The starting design is a 65-residue minibinder that lays its first strand alongside a strand of the target, pyridoxine 5'-phosphate synthase from Gammaproteobacteria. All structures and binding outcomes here are computed predictions, untested by experiment.

Target sequence: MFIDPKEQQIDAAVEIGTPFIEIHTGAYADAKSELKQQEEFKRIKQAISYATEKKIKVNAGHGLTYHNVQRIPQLPDIYELNIGHAIIGRALFSGMATAVTDMKKILREARC

Starting design: SPPPLRLSIRIEVEYPVGDGRSGVLRDSVPVLADDDGDDPRVAREITRKLLVLLAEAARRSRRAQ

Folding the sequences together gives this model.
């Protein structure tokens, strides 16, 4: 279930009884300033905490790249990241193996 | 220690349905913990799923027009 980082949408997911949600990271990814990016990051962080308190497993995705993803895996309650065009686009230049390895390294380092 | 973070590669196909509108089909390929970059499994699964989505997108686009 793909939702915005808002408590009202999380409450709707709880009422339906869905075991997983995916928090949309598009506003974070599209932010044009550090201030806006920090604001959107806080919204994602609060939404993940709220959903986790409600016992929903939380995925996140949309618009994440090798350059903006680093902060997201620092949030410990994320179960899965869904990343699309960034990995495929990099793989056109580096090969899929390198593109996947590079992303796994970023995620691993952010959680250390 | 924090639990392991899972990664999936998202595949999206956007297709026209007329009048400037679009439909979108989505799928994903999980990256397993033991995928260390040498196994072509992820590339093969991306290709397979993309071909399936492209075929379905073409069918939906034709029906919508």
């Amino acid at each position: 279930m793909f939702i915005d980082p808002k408590e009202q949408q999380i409450d709707a997911a709880v009422e339906i009884g869905t075991p997983f949600i995916e928090i949309h990271t598009g506003a974070y990814a599209d932010a044009k300033s550090e201030l806006k990016q920090q604001e959107e990051f806080k919204r994602i962080k609060q939404a993940i905490s709220y959903a986790t308190e409600k016992k929903i497993k939380v995925n996140a995705g949309h618009g994440l790249t090798y350059h903006n993803v680093q902060r997201i895996p620092q949030l410990p309650d994320i179960y899965e990241l869904n990343i699309g065009h960034a990995i495929i686009g990099r793989a056109l230049f580096s090969g899929m193996a390198t593109a996947v390895t590079d992303m796994k390294k970023i995620l691993r380092e952010a959680r250390c | 220690s924090p639990p392991p973070l899972r990664l999936s590669i998202r595949i999206e196909v956007e297709y026209p349905v007329g009048d400037g509108r679009s439909g979108v089909l989505r799928d994903s390929v999980p990256v397993l913990a033991d995928d260390d970059g040498d196994d072509p499994r992820v590339a093969r699964e991306i290709t397979r799923k993309l071909l399936v989505l492209l075929a379905e997108a073409a069918r939906r686009s034709r029906r919508a027009q």

Binder residues R6, S8 and R10 form backbone hydrogen bonds with the target's Y79, L81 and I83, while binder L5, L7 and I9 rest on a largely hydrophobic surface. Binder V31 and D35 meet target K104, and the binder's helix brings A43 and I46 against target M96. Each mutant is compared with the baseline, the best design so far.

## Mutant 1: S8M

Q: Is S8M, in the binder's first strand, likely to harm binding?

A: No, it is predicted to be neutral. Methionine gives up serine's hydrogen bond to target E80 and adds contact with target N82, while the backbone pairing holds. The starting design remains the baseline.

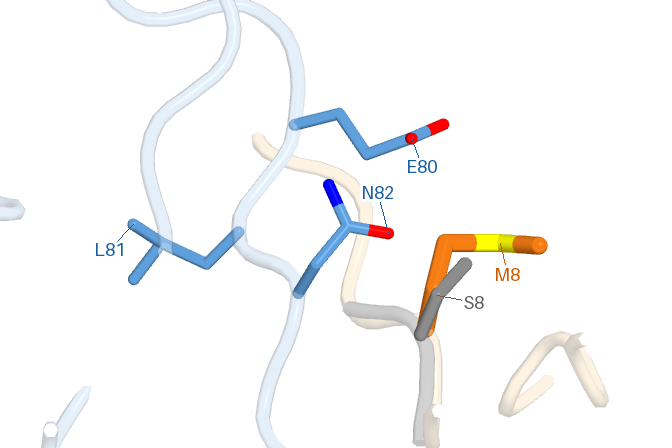
S8M is shown with the old side chain in gray, the new one in orange, and target E80, L81 and N82 in blue. Dashes in these pictures mark polar contacts in a single prediction; the discussion ignores those that don't recur across predictions.

## Mutant 2: D35T

Q: How would you describe the impact of D35T, in a binder loop?

A: Negligible, by prediction. Aspartate uses its backbone to hydrogen-bond to target K104, and threonine also bonds to that lysine, so one link seems to replace another. The swap is not kept.

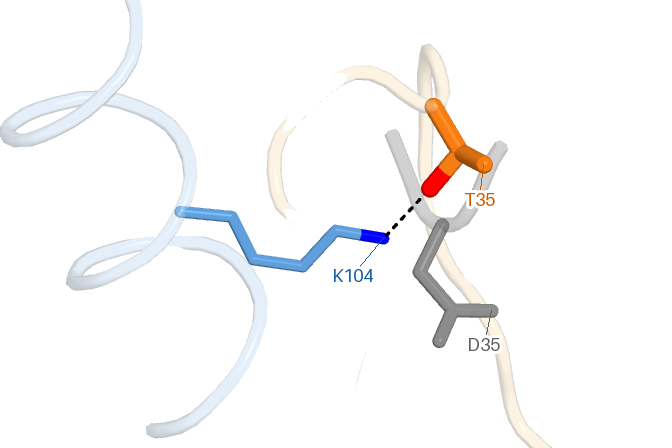
D35T is shown near target K104, with the old binder laid onto the new pose.

## Mutant 3: S8A

Q: Does binding rise after S8A?

A: No, predicted binding stays flat, and the baseline stands. Alanine loses the hydrogen bond to target E80 but keeps the backbone bonds to target L81 and I83, suggesting that serine's hydroxyl contributes little.

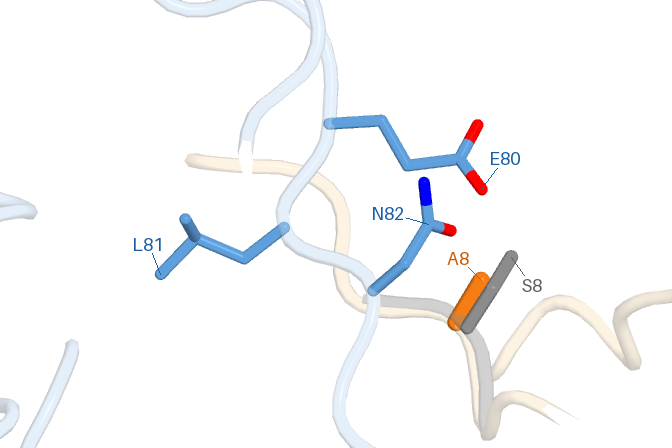
S8A is shown beside target E80, L81 and N82.

## Mutant 4: A33D

Q: Is A33D, in a binder loop, tolerated without loss of affinity?

A: Yes, with predicted affinity about unchanged. Alanine only grazes target K104, whereas aspartate makes a backbone hydrogen bond to it. Binder A43 loses contact with target M96, perhaps offsetting that gain. Alanine stays.

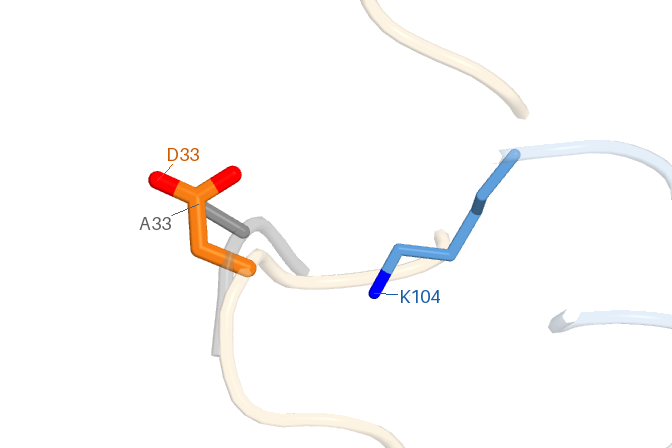
A33D is shown beside target K104.

## Mutant 5: I46A

Q: Is I46A, in the binder's helix, likely to be harmful to binding?

A: No, it is predicted to be beneficial. Alanine still touches target M96, and new links appear elsewhere: binder L32 makes a backbone hydrogen bond to target K104, binder D36 a salt bridge with target R108, and binder D39 a hydrogen bond to target T101. The smaller side chain may let the binder settle better against the target's helix. I46A joins the baseline.

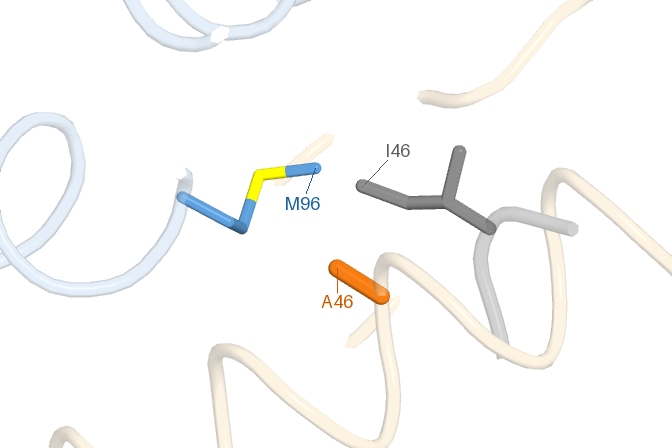
I46A is shown beside target M96.

## Mutant 6: A33D

Q: What impact does A33D have now that the binder carries A46?

A: Negative, by prediction. Alanine brushes target K104 and R108, but aspartate finds no lasting partner. Binder D35, D36 and D39 also lose their respective bonds to target K104, R108 and T101. Another negative charge may unsettle this acidic stretch, which has more contacts to lose than it does in the starting design. The swap is dropped.

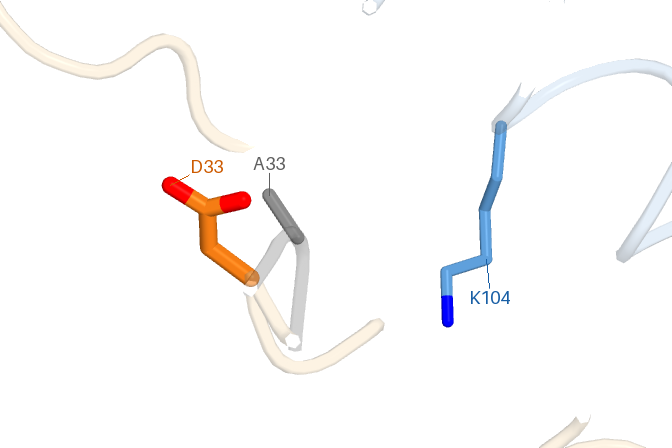
A33D is shown with target K104.

## Mutant 7: R6H and S8V

Q: Does binding rise after the first-strand swaps R6H and S8V?

A: No, computed binding stays level. Histidine keeps arginine's contact with target Y79 and E80 and adds hydrogen bonds to Y79, while valine adds contact with target N82. Elsewhere, binder A33 gains target L107, but binder L5 leaves target P73 and binder L32 loses its bond to target K104. Neither swap is kept.

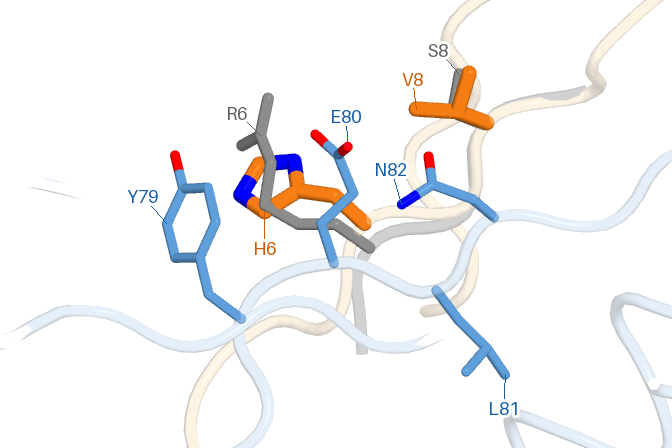
R6H and S8V are shown along target Y79, E80, L81 and N82.

## Mutant 8: D39V

Q: Is D39V, in the binder's helix, tolerated without loss of affinity?

A: Yes, and predicted affinity even improves. Aspartate's hydrogen bond to target T101 and salt bridge with target K104 give way to valine resting against target A97 and K104. Binder D38 takes over the salt bridge, so the design plausibly gains nonpolar contact while preserving the charge pair. D39V is carried forward.

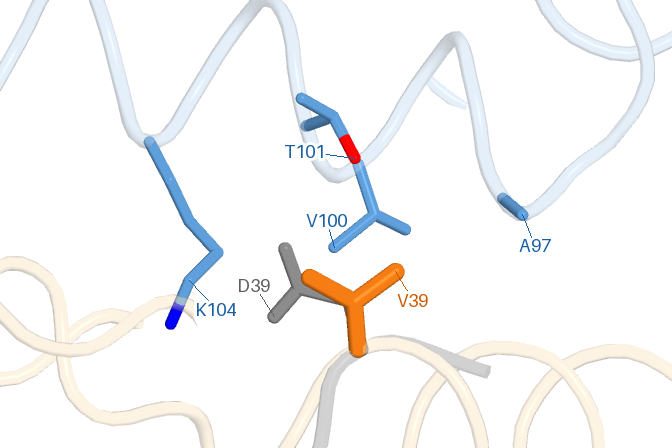
D39V is shown among target A97, V100, T101 and K104.

## Mutant 9: A33N and T47L

Q: Are A33N in the loop and T47L in the helix likely to harm binding?

A: Yes, the predicted harm is large. Asparagine only skims target K104, and leucine loses threonine's faint contact with target M96. The salt bridge from binder D38 to target K104 disappears, though other contacts form, including binder L7 with target M103. These changes do not readily explain so large a drop, and neither swap can be blamed alone. Both are discarded.

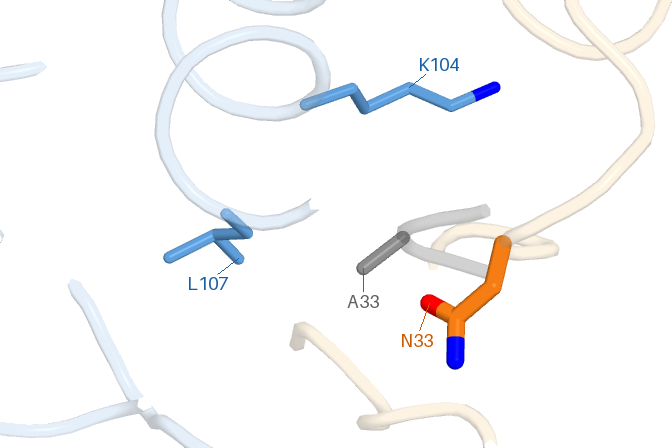
A33N is shown near target K104 and L107.

## Mutant 10: A43E

Q: How would you describe the impact of A43E, in the binder's helix?

A: Negligible, as modelled. Alanine touches target M96 and A97, while glutamate keeps only M96. Its carbon stem may supply that contact while the charge stays exposed to water. The baseline is unchanged.

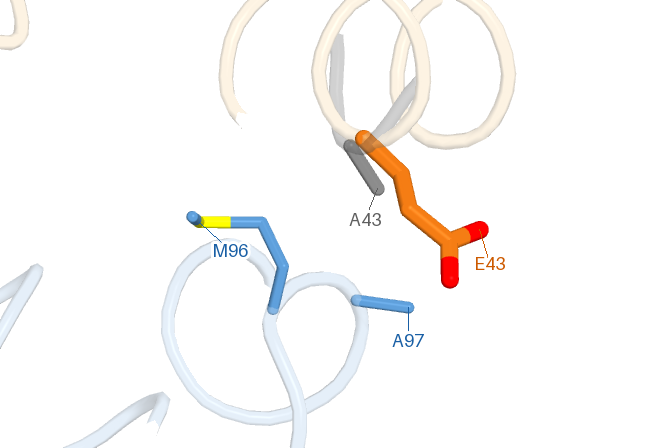
A43E is shown beside target M96 and A97.

## Mutant 11: S8R and V31T

Q: Does binding rise after S8R in the first strand and V31T in the second?

A: Yes, predicted binding rises. Arginine adds a salt bridge with target E80 and contact with target N82. Threonine, similar in shape to valine, stays against target K104 and adds a hydrogen bond to it. Binder I9 also gains target V100, while binder R6 loses a backbone bond to target Y79. This mutant alone cannot divide the credit, and both swaps enter the baseline.

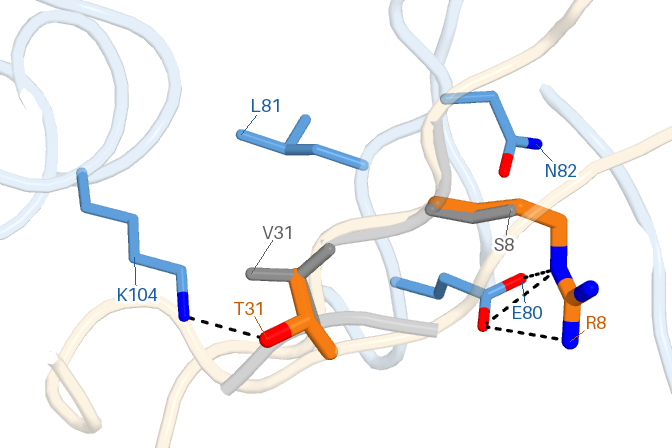
S8R and V31T are shown with target E80, L81, N82 and K104.

## Mutant 12: R8S

Q: Is R8S, a return to serine, tolerated without loss of affinity?

A: Yes, expected affinity is about the same. The salt bridge with target E80 goes, but the packing and backbone bonds remain. Since this mutant retains T31, the preceding gain probably comes mainly from V31T. The baseline keeps R8.

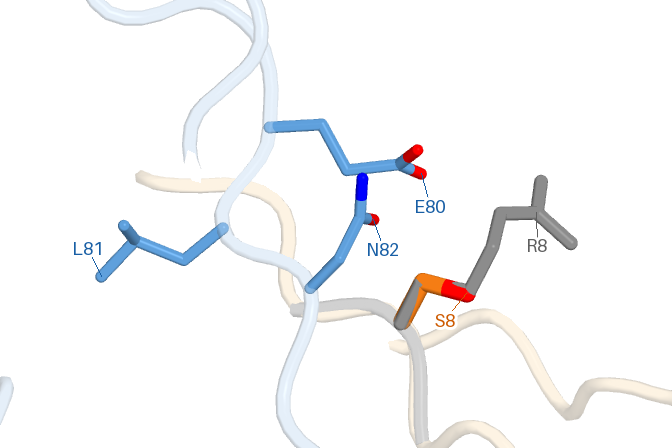
R8S is shown beside target E80, L81 and N82.

## Mutant 13: R10E

Q: Is R10E, a charge reversal in the first strand, likely to harm binding?

A: No, the prediction is neutral. Glutamate loses arginine's salt bridge with target E22, but still touches target N82, keeps the backbone bond to target I83 and now leans on that residue too. The salt bridge appears dispensable. R10 stays.

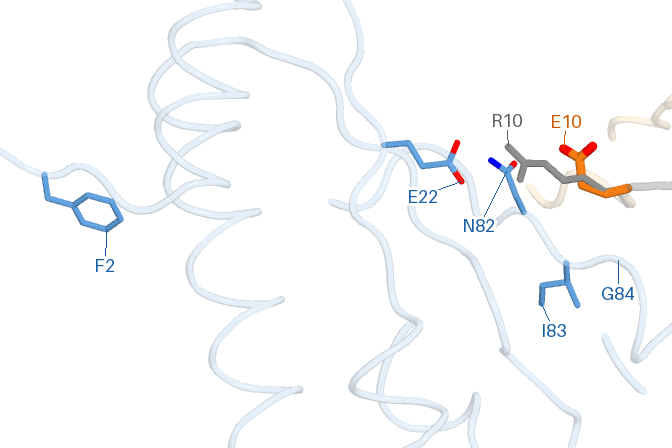
R10E is shown with target F2, E22, N82, I83 and G84.

## Mutant 14: R8F and A46P

Q: How would you describe the joint impact of R8F and A46P?

A: Strongly negative, by prediction. Phenylalanine keeps the strand pairing but loses the salt bridge with target E80, and proline still touches target M96. Binder D38 and V39 lose target K104, and target A97 meets binder V42 in place of V39. Proline tends to distort helices, making it the likelier cause, but neither swap is tested alone. Both are dropped.

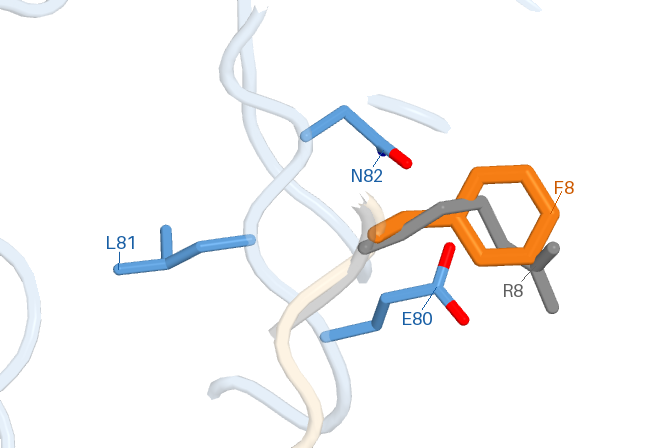
R8F is shown beside target E80, L81 and N82.

## Mutant 15: R6Y

Q: Does binding rise after R6Y, in the first strand?

A: No, modelled binding stays flat. Like arginine, tyrosine lies against target Y79 and E80, and it restores the backbone bond to Y79. Binder L5 gains target E80, and binder L7 gains target I87 and M103, yet these additions bring no clear benefit. The baseline stands.

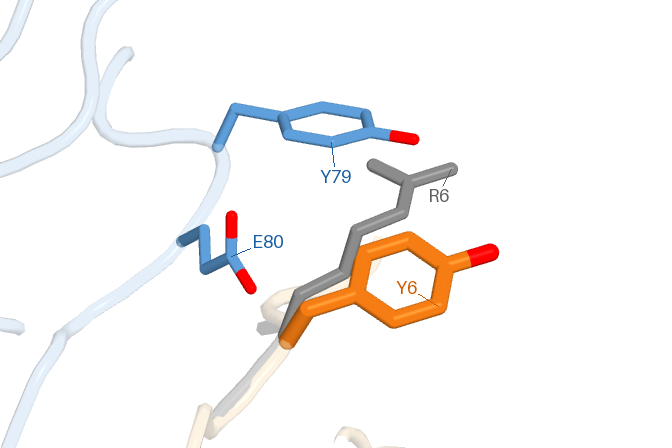
R6Y is shown beside target Y79 and E80.

## Mutant 16: R6Y and R10L

Q: Are R6Y and R10L together tolerated without loss of affinity?

A: Yes, with predicted affinity about unchanged. Tyrosine again restores the backbone bond to target Y79. Leucine trades the salt bridge with target E22 for contact with target I83 and G84, keeping its backbone bond. Neither swap is carried forward.

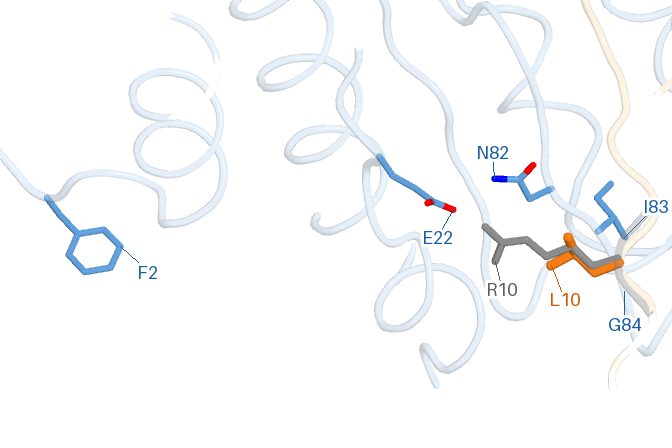
R10L is shown with target F2, E22, N82, I83 and G84.

## The overall best design

The design from mutant 11 carries S8R, V31T, D39V and I46A. It has a confidently modelled interface and is predicted to bind far better than the start.

Final design: SPPPLRLRIRIEVEYPVGDGRSGVLRDSVPTLADDDGDVPRVAREATRKLLVLLAEAARRSRRAQ

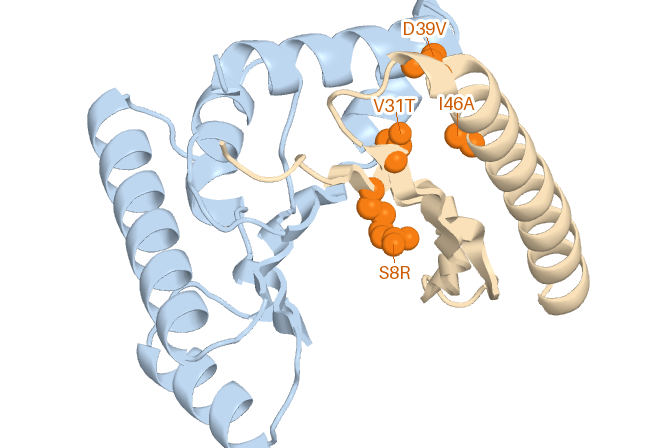
The whole final complex is shown with the target in pale blue, the binder in pale orange and the side chains that differ from the start as orange spheres.

## What this target wants

The predictions favor a binder strand that pairs with the backbone of target L81 and I83. Binder positions 6, 8 and 10 accept varied side chains, and their salt bridges appear optional. Hydrophobic L5, L7 and I9 on the binder cover target P73, I78, I83, I87 and L107, though no swap tests them.

The predicted gains lie mainly along the target helix from M96 to R108. They favor a small alanine at binder position 46 against target M96, a compact nonpolar valine at 39 beside target A97, and a hydrogen-bonding threonine at 31 next to target K104. Acidic binder residues D36 and D38 complement target R108 and K104.

The predictions argue against A33D once A46 is present, and against the pairs A33N with T47L and R8F with A46P. Each costs a polar link to target K104, so the favored binder keeps that lysine well engaged and its own helix snug against the target's.